A tryptophan on a helix was the landmark of this site on the chi subunit of DNA polymerase III from Gammaproteobacteria. The binder was a nanobody, and residues are numbered sequentially along each chain.

Target sequence: MTRVDFYILPEDNTISPLLYTARLVEKAFRRGHEIYVHTGSEDQTQQLSDSLWQRPESILAHSTGNLDAQQTIHVSHHGEPGQHGDVMINLAGVIPPFFSRFERVAEIVPGKPESRSQSRDNFRYYKERGYALKTHNI

Starting binder: QVQLVESGGGLVQAGGSLRLSCAASGFTVSTYDMAWYRQAPGKEREWVAAIRHSGDETKYADSVKGRFTISRDNAKNTVYLQMNSLKPEDTAVYYCYVYVGRDYWGQGTQVTVSA

Predicted structure:
């Protein structure tokens, strides 16, 4: 029974999708969750991996690419979530076909107006199919 | 089974140097981020340094930047902490750390820096 949370970033672009995703990953990790981040490109995967590494007072151990997803945090653009089924964060935009295996899906709504049409389509997709939806204005 | 064994601690005068070693078994040090933490008497354990799994990229707590260097030797499956310009405030038990599906800590090695 997948629950879907939409995180709506400020229109003034003070918080990027990448930065917010890194914060959300850390928060969920500290709460004991297993996290899969679905990215749209190798570059986006690398950028998130770098951001997780840059956390100054700890390490956020993670796996990337199509490697064995035995780490609690896994980041991939290949659509290969491995053994993950707890939390998915959708940074790619397009909803992956395997989203419903997760207990919770987080959709990141970018601040740029031209980038919000995919998020509106995603919200309609989940709503029309009866998923529990919650919105968070950041 | 994952094991971490620290060594190289001891008593040293302020301004001196020590090198800590963390011998790892049950996993390959080059495939996981690894870190050093320390715990002074009556204080919480604090992060000191980390080395990234995919290369030699390193990061340090502000209190040790420029004085401490983390490194690894993949052939020996060992991570090091070179500690230079030691201060009495560096006195602590130093722990090696890795996350491989769960937290793993070494037994710790005592470092004591006298004035």
């Amino acid at each position: 029974m997948t629950r879907v949370d939409f995180y709506i970033l400020p229109e003034d672009n003070t918080i990027s999708p990448l930065l917010y995703t890194a914060r959300l990953v850390e928060k969920a990790f500290r709460r004991g969750h297993e996290i899969y981040v679905h990215t749209g490109s190798e570059d986006q995967t690398q950028q998130l991996s770098d951001s997780l590494w840059q956390r100054p007072e700890s390490i956020l151990a993670h796996s990337t690419g199509n490697l064995d997803a035995q780490q609690t945090i896994h980041v991939s653009h290949h659509g290969e979530p491995g053994q993950h089924g707890d939390v998915m964060i959708n940074l790619a935009g397009v909803i992956p076909p395997f989203f419903s295996r997760f207990e919770r899906v987080a959709e990141i709504v970018p601040g740029k107006p031209e980038s919000r049409s995919q998020s509106r389509d995603n919200f309609r997709y989940y709503k029309e199919r009866g998923y529990a939806l919650k919105t968070h204005n950041i | 089974q994952v094991q971490l064994v620290e060594s190289g601690g001891g008593l040293v005068q302020a301004g001196g140097s020590l090198r800590l070693s963390c011998a790892a078994s049950g996993f390959t040090v080059s495939t996981y981020d690894m870190a050093w933490y320390r715990q002074a008497p009556g204080k919480e354990r604090e992060w000191v340094a980390a080395i990234r799994h995919s290369g030699d990229e390193t990061k340090y707590a502000d209190s040790v930047k420029g004085r401490f260097t983390i490194s690894r030797d993949n052939a020996k499956n060992t991570v090091y902490l070179q500690m230079n310009s030691l201060k009495p405030e560096d006195t602590a038990v130093y722990y090696c750390y890795v996350y491989v599906g769960r937290d793993y800590w070494g037994q710790g090695t005592q470092v004591t820096v006298s004035a």

Every structure and outcome here was computed, and none was confirmed by experiment. Each candidate carried mutations in the template, meaning the best binder so far. At the start, the binder's CDR2 loop gathered around target Trp53, while its CDR3 reached target Phe29, Ile59, Ala61, Gln71 and Thr72.

The first candidate changed Glu57 to Pro, Thr58 to Ala and Tyr99 to Phe. Binder Glu57 had hydrogen-bonded to target Trp53, which Thr58 only grazed. Tyr99 had rested against target Phe29, Ala61 and Thr72, hydrogen-bonding to the last. As I read the prediction, this was a large loss for binding. No reliable pose emerged, so the lost hydrogen-bonding groups and proline's rigid backbone all remained suspects.

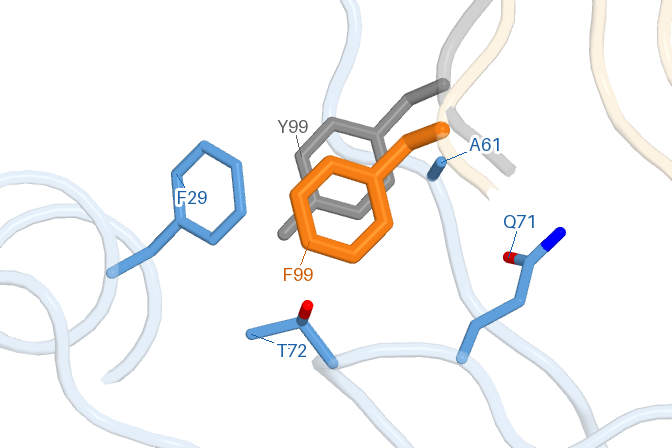
Tyr99 to Phe beside target Phe29, Ala61, Gln71 and Thr72, with the old side chain gray, the new orange and the target blue. These views use one predicted model apiece and draw its polar contacts as dashes; some don't hold up in repeat predictions, and the text doesn't count them.

Next came Ala50 to His, Arg52 to Met and Glu57 to Gln. All three original residues had touched target Trp53, and Arg52 had also hydrogen-bonded to target Ser49 and formed a salt bridge with Asp50. This variant was predicted to engage the target far less strongly than the template did. It could not be placed with confidence. Methionine lacks arginine's charge and donors, and histidine may have crowded the tryptophan.

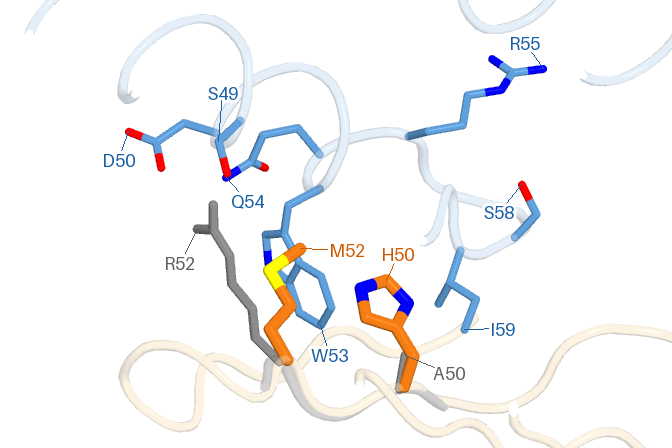
Arg52 to Met and Ala50 to His, overlaid on the template's pose near target Ser49, Asp50 and Trp53.

The third candidate combined Ile51 to Phe, Arg52 to His and Lys59 to Ile. Beside Arg52's polar network, Ile51 had brushed target Trp53, while Lys59 had lain against it and hydrogen-bonded to the target backbone at Trp53, Arg55 and Ser58. The modelled complex was likely far looser than the template's. Its geometry was uncertain, but the shorter replacements probably could not supply the same bonds.

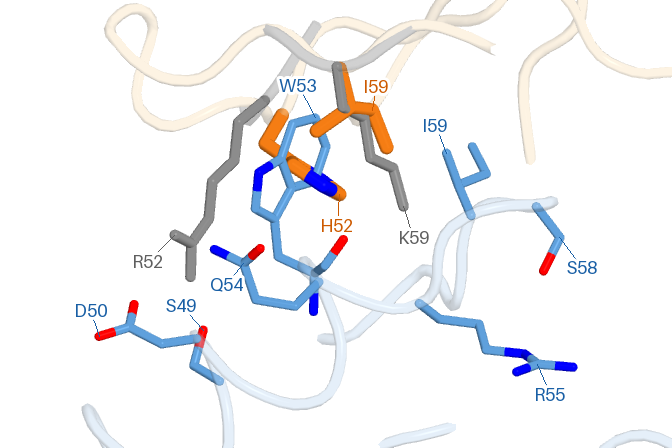
Arg52 to His and Lys59 to Ile, overlaid on the template's pose near target Asp50, Trp53, Arg55 and Ser58.

The fourth changed Asp33, which had leaned on target Trp53, to Asn, and Ser54, which had no steady partner, to Asp. Carrying these, the binder was expected to attach far less firmly. There was no trustworthy pose, and the old contacts did not explain so large an effect.

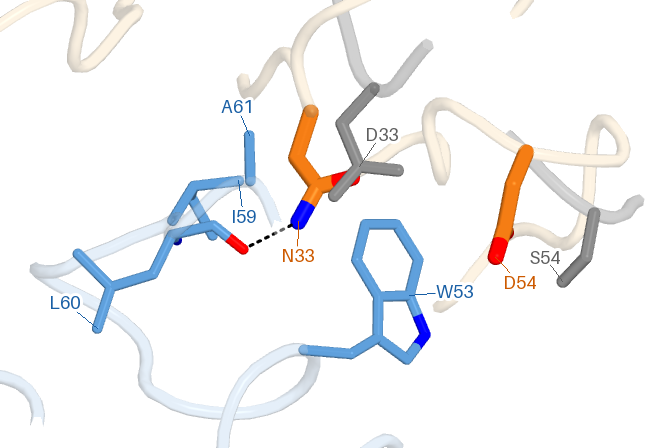
Asp33 to Asn and Ser54 to Asp, with target Trp53, Ile59 and Ala61.

Ala35 to Gln was then paired with Arg52 to Asn. The alanine had touched target Ile59, and the arginine target Ser49, Asp50 and Trp53. I took the computed result as a large loss for binding. No convincing arrangement was found. Every candidate lacking Arg52 had fared badly, suggesting that its reach and charge mattered, although it was never mutated alone.

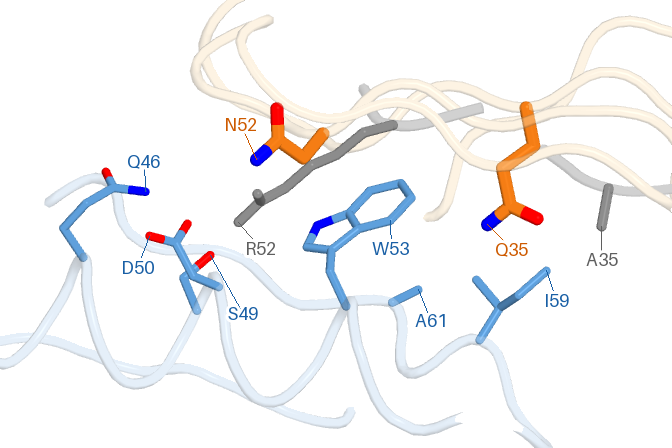
Arg52 to Asn and Ala35 to Gln, with target Ser49, Asp50, Trp53 and Ile59.

The sixth candidate brought Thr31 to Asn, Tyr32 to Phe and Val100 to Ile. Thr31 had no lasting contact, Tyr32 had pressed on target Gln71, and Val100 had skimmed it. The variant was predicted to engage more strongly than the template did, and it became the new template. Asn31 stayed free, while Phe32 and Ile100 only grazed Gln71, leaving the gain unexplained by contacts.

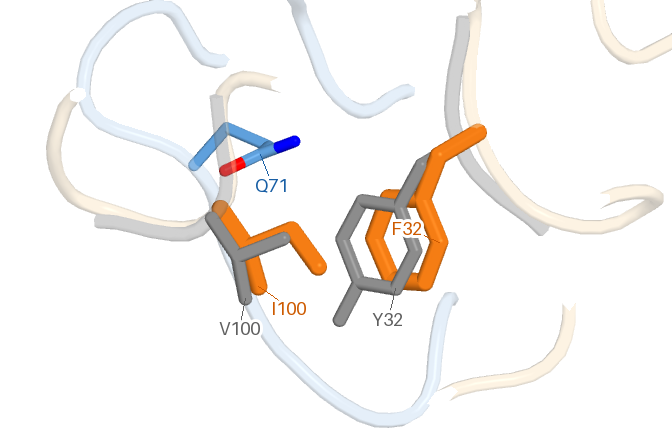
Tyr32 to Phe and Val100 to Ile beside target Gln71.

Then came Asp33 to Asn, Tyr97 to Phe and Ile100 back to Val. Asp33 had met target Trp53 and Ile59, Tyr97 had also met Ile59, and Ile100 had brushed target Gln71. The modelled complex was likely much looser than the template's, and its pose was unresolved. Asn33 had now appeared in two poor candidates, though never without other mutations.

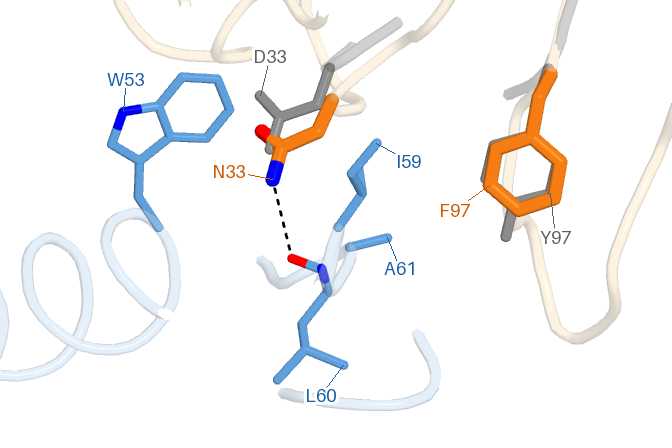
Asp33 to Asn and Tyr97 to Phe near target Trp53 and Ile59.

The eighth candidate changed Asp33 to Pro and Gly101 to Arg. Asp33 had sat against target Trp53 and Ile59, and Gly101's backbone had hydrogen-bonded to target Gln71. With this pair, the binder was expected to attach far more firmly, and both mutations were kept. Pro33 nestled against target Ile59 and Ala61, and Arg101 retained the backbone bond. A nonpolar residue plausibly suited that hydrophobic patch, but the arginine could equally have been responsible.

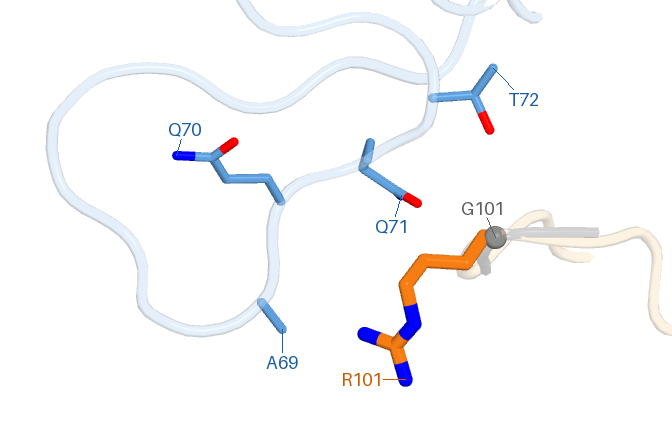
Gly101 to Arg beside target Ala69, Gln70, Gln71 and Thr72.

Phe32 to Leu and Tyr99 to Phe followed. Phe32 had scarcely reached target Gln71, whereas Tyr99 had both ring contacts and its hydrogen bond to target Thr72. To my eye, the prediction showed a loss for binding. Leu32 still grazed Gln71, and Phe99 kept the packing and the backbone bond to Gln71 but lost the bond to Thr72. The missing hydroxyl was the likely cost, despite new Arg101 contacts that included a salt bridge with target Glu34.

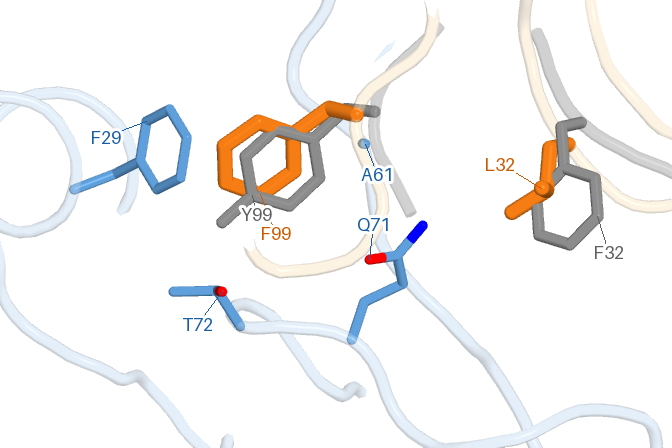
Tyr99 to Phe and Phe32 to Leu, with target Phe29, Ala61, Gln71 and Thr72.

The tenth candidate changed Pro33, which had touched target Ile59 and Ala61, to Ala, and binder His53, which had no stable contact, to Asp. It was predicted to engage more strongly than the template did, and it took over that role. Ala33 touched only Ile59 and Asp53 found no steady partner, so the contacts offered no clear reason.

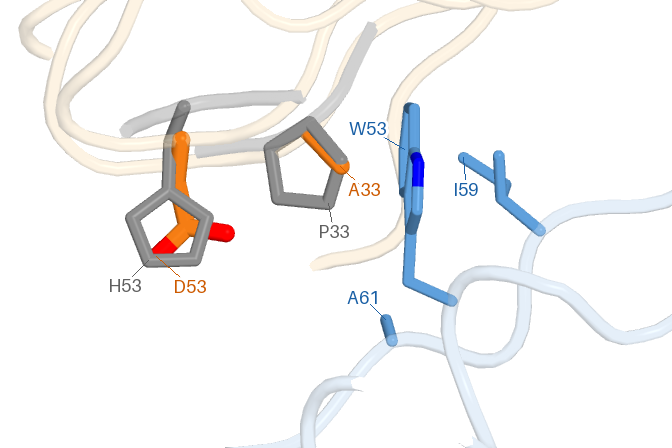
Pro33 to Ala and His53 to Asp, with target Trp53, Ile59 and Ala61.

Next were Tyr97 to Arg and Tyr99 to His. The first ring had covered target Ile59, and the second target Phe29, Ala61 and Thr72. The computed complex was likely far looser than the template's. Arg97 hardly reached Ile59, and His99 kept the hydrogen bonds but no longer packed against Thr72. This largely nonpolar surface probably preferred the broad tyrosine rings.

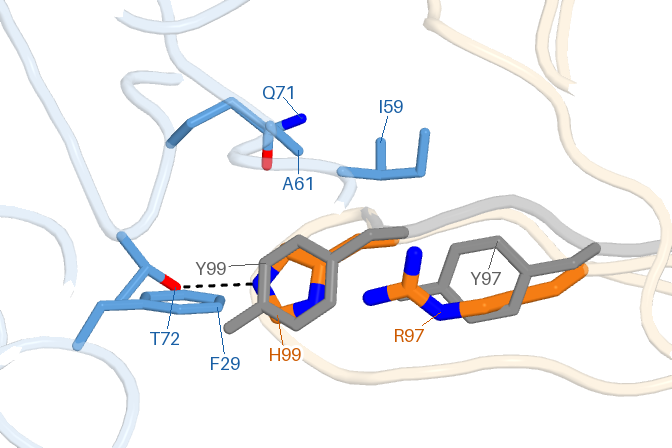
Tyr99 to His and Tyr97 to Arg near target Phe29, Ile59, Ala61 and Thr72.

The twelfth candidate reverted Ala33 to Asp and Arg101 to Gly. Ala33 had touched target Ile59, and in this template Arg101 had bonded to target Gln70's backbone as well as to Gln71. So changed, the binder was expected to attach much less firmly. Asp33 shifted onto target Trp53, and Gly101 kept only the Gln71 bond. Either lost contact, or glycine's flexibility, might have contributed.

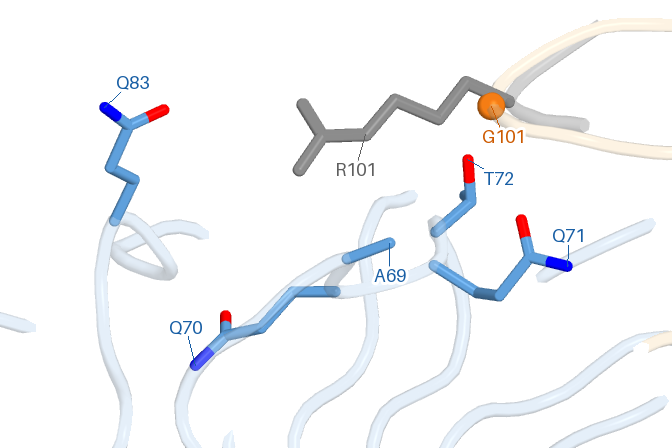
Arg101 to Gly near target Ala69, Gln70, Gln71 and Thr72.

Ala33 to Asp was tried again, now with Asp53 to Ser. Of the old residues, only Ala33 had a steady partner, target Ile59. I saw this as a non-event for predicted binding, and the template stayed. Asp33 touched target Trp53 and Ile59, while Ser53 remained free. Aspartate was thus tolerable here, which pointed to Arg101's removal as the main cause of the preceding loss, unless Ser53 compensated.

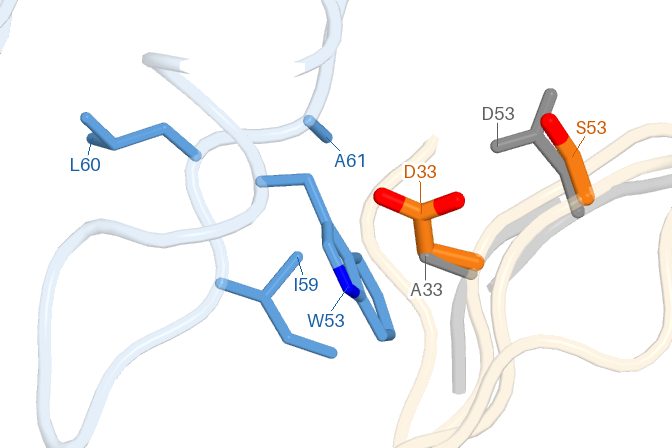
Ala33 to Asp and Asp53 to Ser, with target Trp53, Ile59 and Ala61.

Another candidate combined Phe32 to Trp, Glu57 to Lys and Arg101 to Gln. Phe32 had skimmed target Gln71, binder Glu57 had rested on target Trp53, and Arg101 had bonded to target Gln70 and Gln71. The variant was predicted to engage far less strongly than the template did. Without a dependable pose, the added bulk, reversed charge and missing arginine were all possible causes.

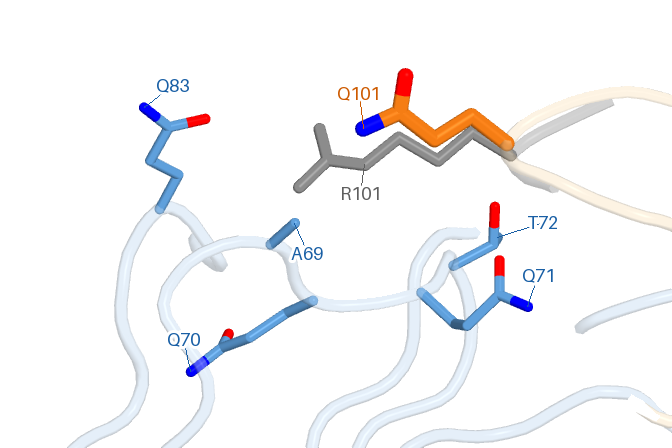
Arg101 to Gln, overlaid on the template's pose near target Gln70 and Gln71.

The fifteenth candidate changed Ile51 to Phe, Tyr99 to Leu and Ile100 to Ser. The isoleucines had lightly touched target Trp53 and Gln71, respectively, and Tyr99 had spanned target Phe29, Ala61, Gln71 and Thr72. The modelled complex was likely far looser than the template's. Leu99 kept only Phe29 and Ala61. Although Ser100's backbone bonded to Thr72 and binder Trp47 reached target Ile59, binder Ala50, Tyr97 and Arg101 lost contacts, suggesting that the interface had shifted.

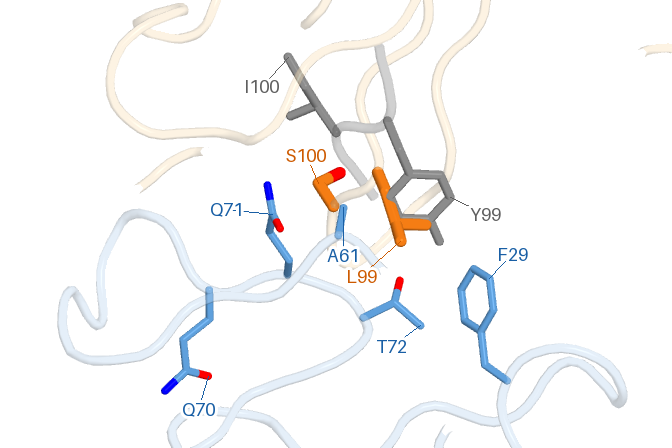
Tyr99 to Leu and Ile100 to Ser near target Phe29, Ala61, Gln71 and Thr72.

The best design overall was the tenth candidate, predicted to bind far better than the start. It carried Thr31 to Asn, Tyr32 to Phe, Asp33 to Ala, His53 to Asp, Val100 to Ile and Gly101 to Arg.

Final binder: QVQLVESGGGLVQAGGSLRLSCAASGFTVSNFAMAWYRQAPGKEREWVAAIRDSGDETKYADSVKGRFTISRDNAKNTVYLQMNSLKPEDTAVYYCYVYIRRDYWGQGTQVTVSA

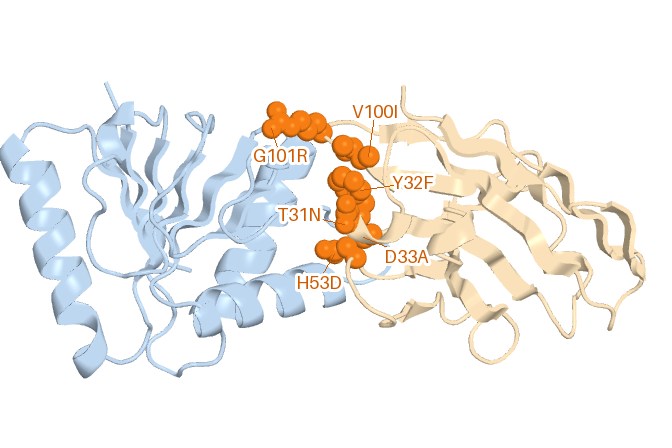
The final complex, with the target pale blue, the binder pale orange and side chains that differ from the start as orange spheres.

The predictions favored a binder that surrounded target Trp53 with a small Ala50, Glu57 and long, positive side chains: Arg52 for target Ser49 and Asp50, and Lys59 for the neighboring target backbone. Framework Trp47 lay against the target's own Glu57. Across the nonpolar patch, they favored Tyr97 and a compact residue such as Ala33 on target Ile59, with Tyr99 offering a ring to target Phe29 and Ala61 and a hydroxyl to Thr72. Arginine was preferred at binder position 101, beside target Gln70 and Gln71. Because mutations always came in groups, the warnings remained inferences: the predictions disfavored replacing binder Arg52, Glu57, Lys59, Tyr97, Tyr99 or Arg101, and introducing Asn33 or Phe51.